User: What surface does the binder cover on this Mur ligase-like protein from Actinomycetes?

Target: MIPLSLEAVATAVGGRLCDVPDPSVLMTASAVVDSRTVEPGGLFAALPGEHTDGHAFAVKAGAVEVLAARPVGVPAVVVDDVLDALGALARTVRRR

Starting binder: MNNVKQDVLDVIKIVLKSLYNIIKDFAGKKKPSEEDRAEFKEDVAQHGRVLASLMRRLEAAPN

This is the structural model for those sequences.
Amino acid sequence: MIPLSLEAVATAVGGRLCDVPDPSVLMTASAVVDSRTVEPGGLFAALPGEHTDGHAFAVKAGAVEVLAARPVGVPAVVVDDVLDALGALARTVRRR
Amino acid sequence: MNNVKQDVLDVIKIVLKSLYNIIKDFAGKKKPSEEDRAEFKEDVAQHGRVLASLMRRLEAAPN
């Protein structure tokens, strides 16, 4: 994919940066919702769940950036609805 | 409004790819434990609930 800064990602999805020391860090790989398949430079999007809450895996995802519905103690873009945010991000990537 | 449908479809693709990988990983286990089976069932159920939500959003999108 074409690289996007975290600042650009936050703008595109209507989110806010949380615990992000360098907003210019580039997202260089696709967004995924499975922490086991996220690539370096990718974005891990935390899905909510009753028994398997994606937010719990955000810390274990390591040195990748996180799209989440709440602060997660690691650098993240925080949004109201992760599914809507993924849609907005997908639209942004399509336009480029 | 076509943009909204395409947005939802793109998210469905992401979730389906994740689900495929979960199934493929489990199918590759020779002797899955009880914990492996329980985790697999919950992962599939979570993805199912997310897909149902996405399908409702897709159906609600204007034609």

Expert: Its two helices lie across a hydrophobic patch formed by target V33, L47, L83 and L86. Around it sit the target's acidic D34, D81 and D84 and basic R36, R91 and R94. Every structure and outcome here is computed, with no experimental confirmation. Each step mutates the incumbent, the best design so far, which only an improvement replaces.

User: In the binder's first helix, Q6 rests against target R94 and V11 against target L86. If we make Q6S and V11T, do we lose affinity?

Expert: Yes, predicted affinity falls sharply. S6 hydrogen-bonds to target R94, and T11 to the backbone of target L83 and G87. Burying a hydroxyl beside leucines may be costly, but neither mutation is tested alone.

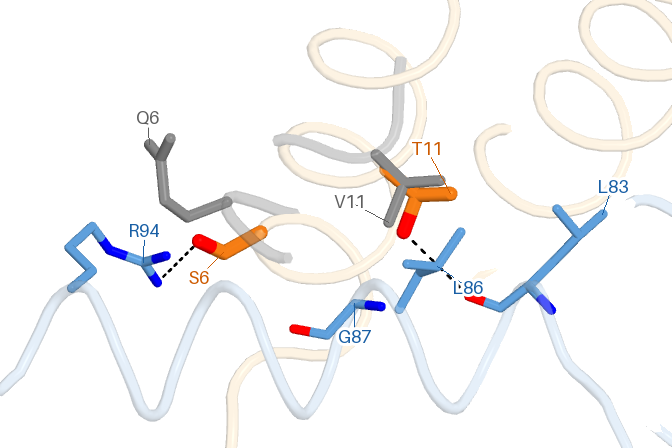
Q6S and V11T near target L83, L86, G87 and R94, with old side chains gray, new ones orange and target residues blue. The close-ups each come from a single predicted structure, whose polar contacts are dashed; the text follows the consensus of the predictions, so the two can differ.

User: Binder S18, in the same helix, grazes target V33 and D34. Does S18D weaken the interaction?

Expert: Yes, the modelled interaction is far weaker. D18 presses against both and hydrogen-bonds to the backbone of D34, but crowding two acidic residues together probably outweighs that bond.

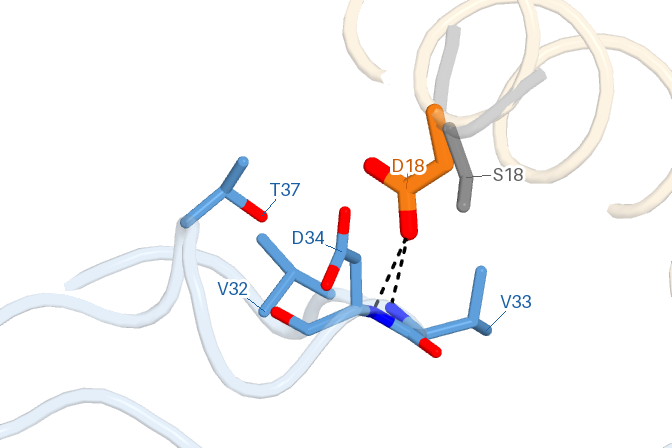
S18D beside target V33 and D34.

User: Binder I22 brushes target D34 and R36. R57, in the second helix, forms salt bridges with target D81 and D84 and leans on L83. What happens with I22Y and R57I?

Expert: Predicted binding gets much weaker. No reliable pose emerges, so the new contacts are unknown, and this step cannot separate the mutations.

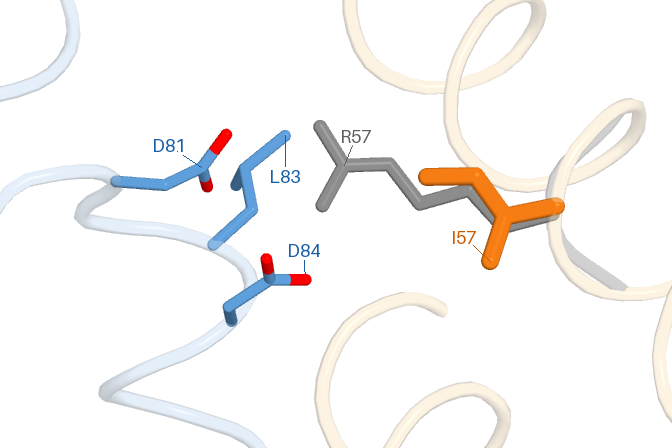
R57I near target D81, L83 and D84, with the variant laid onto the earlier pose.

User: Explain whether R57I alone, replacing that bridging arginine, gains or loses affinity against the incumbent.

Expert: It loses a great deal of predicted affinity, again without a trustworthy pose. Isoleucine cannot pair with the target's two aspartates, which suggests those salt bridges anchor the binder.

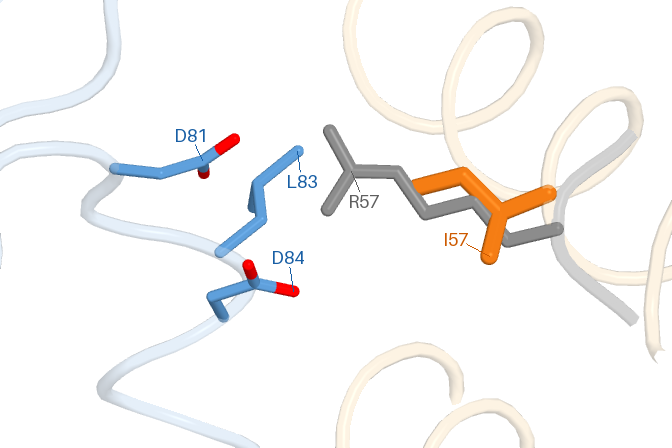
R57I with target D81, L83 and D84.

User: Binder E42, in the second helix, lies against target H51. Would E42S be preferred over the incumbent?

Expert: No, neither is predicted to bind better. Serine hardly reaches the histidine, so that contact seems dispensable.

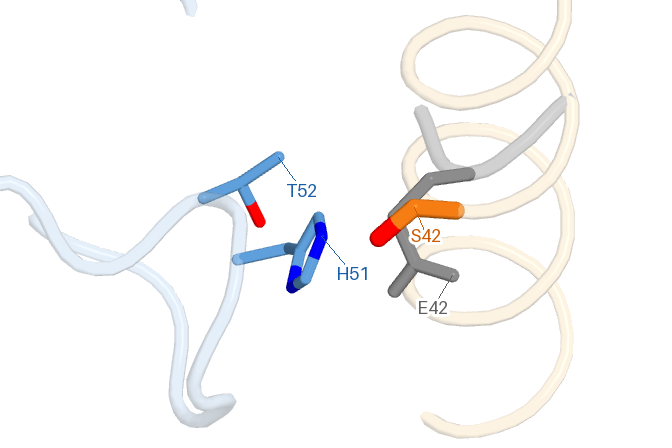
E42S near target H51 and T52.

User: Binder D10 touches target A90 and forms a salt bridge with R94, while binder D43 pairs with target R36. Up, down or flat: how do D10E and D43Q affect binding?

Expert: Up, in the prediction, and this pair becomes the incumbent. E10 keeps both contacts and also lies along target R94, while Q43 has no lasting partner. The longer glutamate may fit better, though either mutation could be responsible.

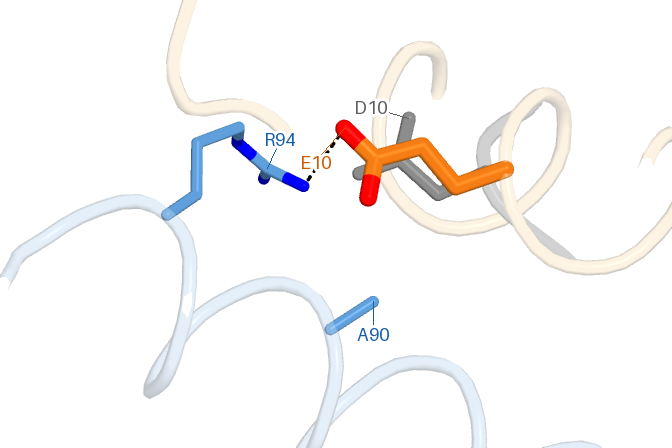
D10E beside target A90 and R94.

User: In the binder's first helix, V15 skims target V33 and L47, and I22 skims target R36. If we make V15I and I22V, do we lose affinity?

Expert: Yes, computed affinity falls. I15 meets V33 and L47 more fully, but V22 loses touch with the target and binder H47 comes off target L47. The extra bulk at 15 might displace its neighbour, or the shorter residue at 22 might be the cost.

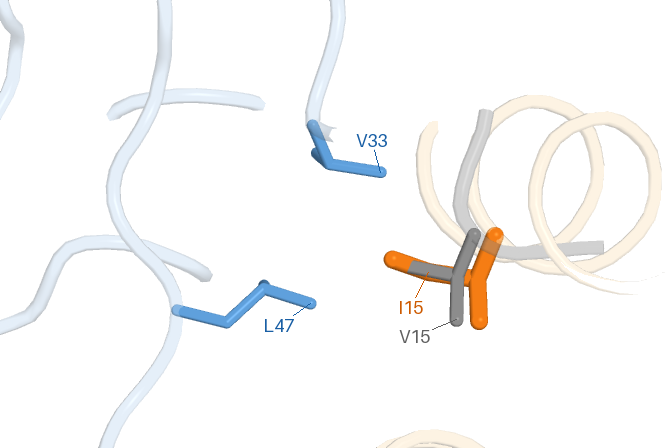
V15I against target V33 and L47.

User: Binder E10 lies against target A90 and R94, pairing with the arginine, while E59 in the second helix has no steady contact. Do E10D and E59K weaken the interaction?

Expert: Yes, the prediction is weaker. D10 keeps the salt bridge but no longer lies along R94, and K59 stays clear of the target. Aspartate may suit position 10 less well, although the charge reversal at 59 could also matter.

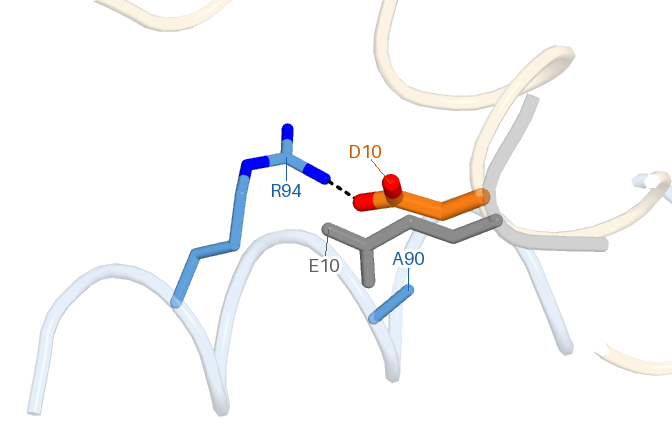
E10D near target A90 and R94.

User: M1, on the binder's opening loop, has no steady contact, and V11 sits against target L86. What happens with M1D and V11W?

Expert: Modelled binding gets far weaker, with no dependable pose. Tryptophan is plausibly too large for the space valine fills, though M1D may contribute.

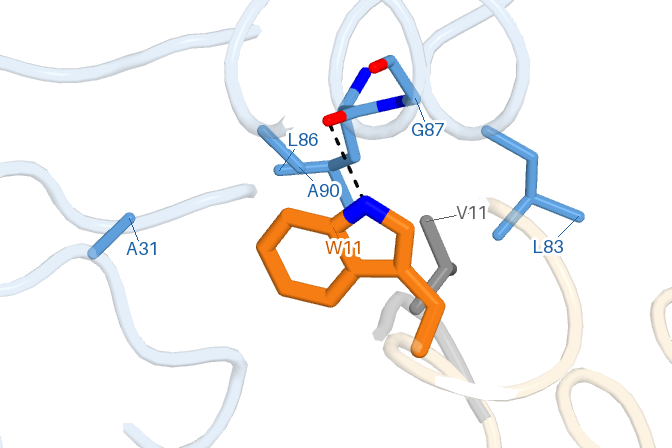
V11W among target A31, L83, L86, G87 and A90.

User: Binder N3, on that loop, only brushes target R91 and R94. Explain whether N3L gains or loses affinity.

Expert: It gains a lot of predicted affinity and becomes the incumbent. L3 settles against target D84, G87 and A88, and binder M1 now reaches target V13, D84 and A88. Glycine and alanine leave room on the target helix, which leucine probably fills while drawing the loop in.

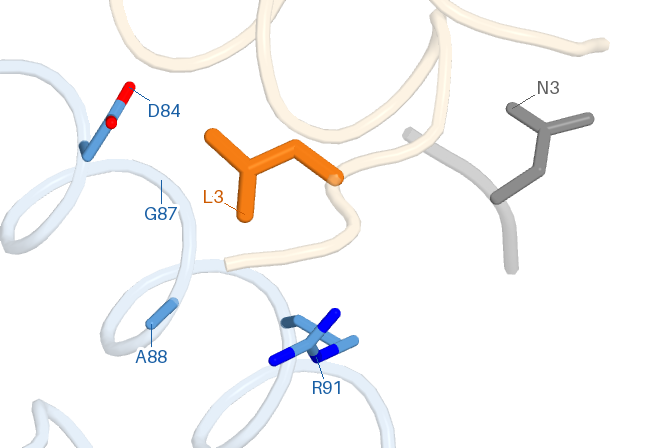
N3L near target D84, G87, A88 and R91, with the old binder laid onto the new pose.

User: Binder D7, in the first helix, touches target G87 and forms salt bridges with R91 and R94. Q46, in the second, touches target L47 and hydrogen-bonds to the backbone of L47 and P48. Would D7E with Q46L be preferred?

Expert: No, they are predicted to bind about equally. E7 keeps both bridges but leaves G87. L46 trades its hydrogen bonds for contact with target G49 and E50 while staying on L47. Gains and losses may cancel.

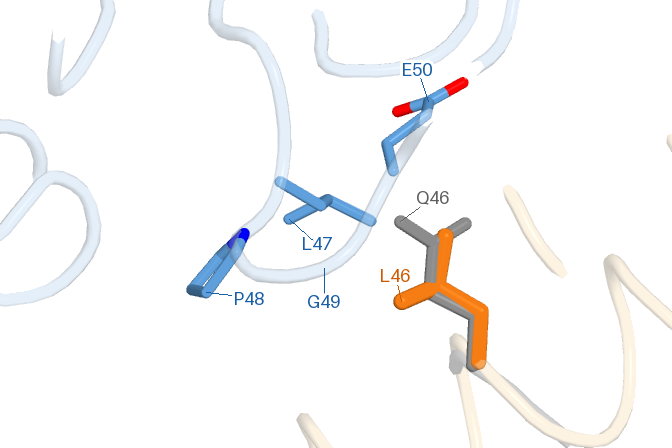
Q46L along target L47, P48, G49 and E50.

User: Binder D7 still pairs with both target arginines, and S53 in the second helix grazes target L83. Up, down or flat for D7E with S53D?

Expert: Down, as modelled. E7 bridges only to R91, D53 still just grazes L83, and binder L3 slips off target D84 and A88. Since the previous step tolerates D7E, I suspect the new charge near the target's acidic patch, but S53D is not isolated.

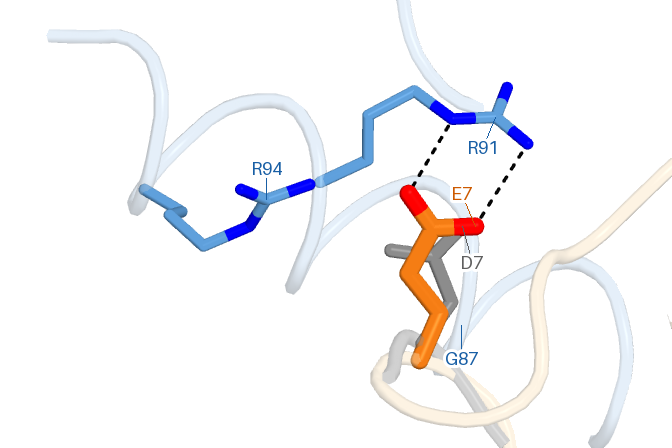
D7E near target G87, R91 and R94.

User: Binder N21, in the first helix, lightly touches target D34 and T37. If we make N21S, do we lose affinity?

Expert: No, predicted affinity is kept. Serine hydrogen-bonds to D34, but a bond at the edge may do little more than replace one to water.

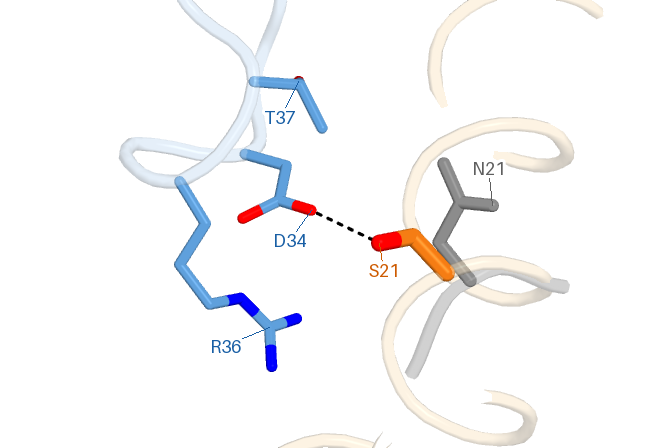
N21S near target D34, R36 and T37.

User: Binder H47, in the second helix, rests on target L47. Does H47Y weaken the interaction?

Expert: No, the computed interaction is essentially unaffected. Tyrosine covers the same leucine, so either ring seems adequate, despite a few lost contacts nearby.

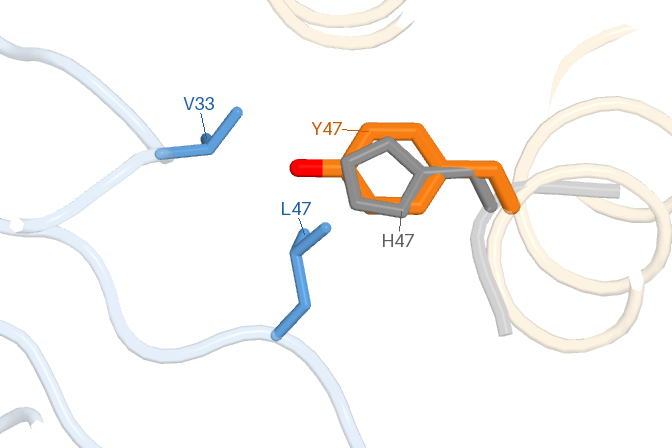
H47Y beside target V33 and L47.

User: In the incumbent, binder E10 now contacts just target A90. What happens with E10A?

Expert: Predicted binding is roughly unchanged. Alanine hardly touches A90, while binder Q6 gains a hydrogen bond to target R94. The acid at 10 appears unnecessary in this design.

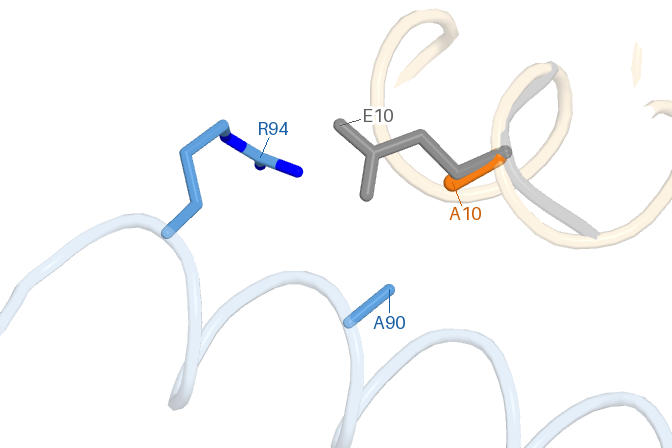
E10A near target A90 and R94.

User: Binder N2, on the opening loop, hydrogen-bonds to target R91 through its backbone. Explain whether N2D gains or loses affinity.

Expert: Neither; modelled affinity is conserved. The same bond persists, as one would expect when it does not involve the binder's side chain.

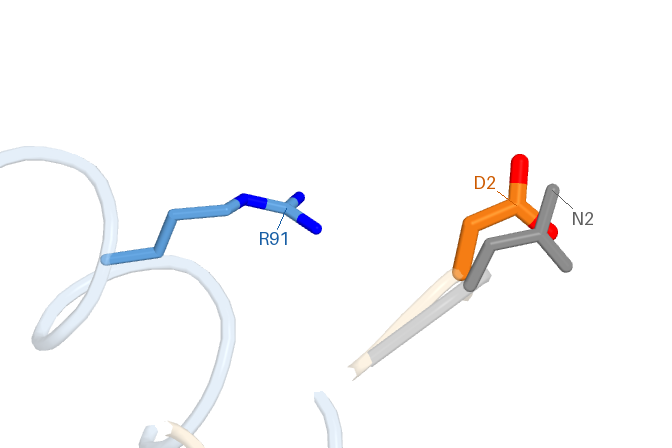
N2D beside target R91.

User: Binder Q46 still touches target L47 and bonds to the backbone there and at P48. Would Q46Y be preferred?

Expert: No, the incumbent is predicted to bind better. Tyrosine contacts target L47 and E50 without those bonds, and binder I14 leaves target V32. Leucine also forgoes the bonds and is tolerated alongside D7E, so the ring's bulk is the likelier problem.

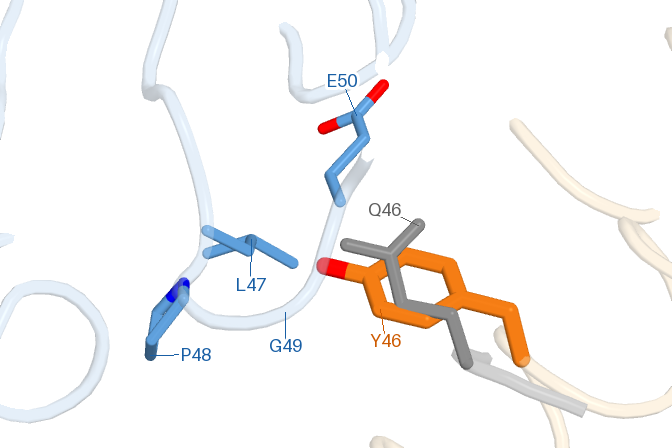
Q46Y along target L47, P48, G49 and E50.

User: Binder N21 skims target D34 and T37, and E42 lies against target H51. Up, down or flat for N21V with E42K?

Expert: Flat, by prediction. V21 rests on T37 and K42 hydrogen-bonds to H51. Together with the serine variants, this suggests both positions are permissive.

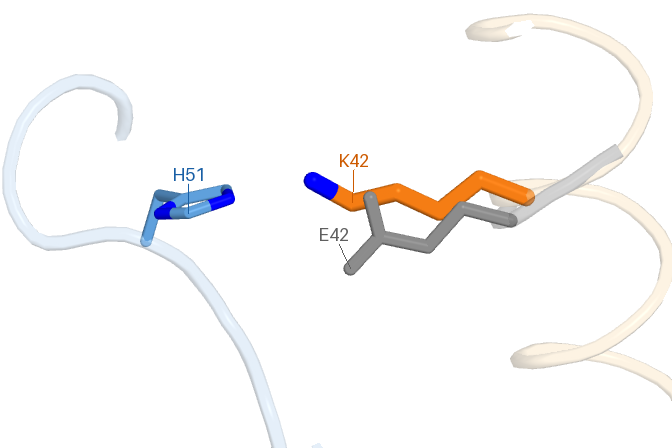
E42K beside target H51.

User: Which design comes out best, and what does this target want?

Expert: The best carries N3L, D10E and D43Q, and is predicted to bind far better than the start, with a confidently modelled interface.

Final binder: MNLVKQDVLEVIKIVLKSLYNIIKDFAGKKKPSEEDRAEFKEQVAQHGRVLASLMRRLEAAPN

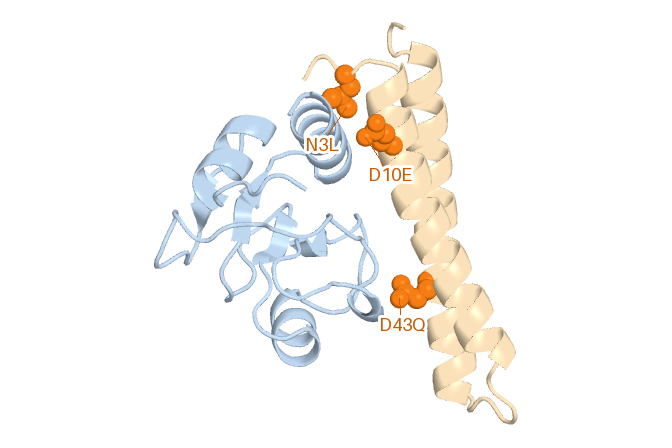
The final complex, with the target pale blue, the binder pale orange and side chains that differ from the start as orange spheres.

The predictions favor leucine at binder position 3, over target G87 and A88, and arginine at 57, paired with target D81 and D84. Single mutations support both. The favored design also covers the hydrophobic patch with binder V11, I14, H47, V50 and L54, and meets target R91 and R94 with an acid at 7, though most of these are not tested individually.

Binder positions 2, 21 and 42 accept the alternatives tried, 10 accepts glutamate or alanine, and 47 takes either ring. The predictions disfavor aspartate at 18, isoleucine at 57 and tyrosine at 46. Less certainly, because these come in paired mutations, they argue against a polar or bulky residue at 11 and an acid at 53.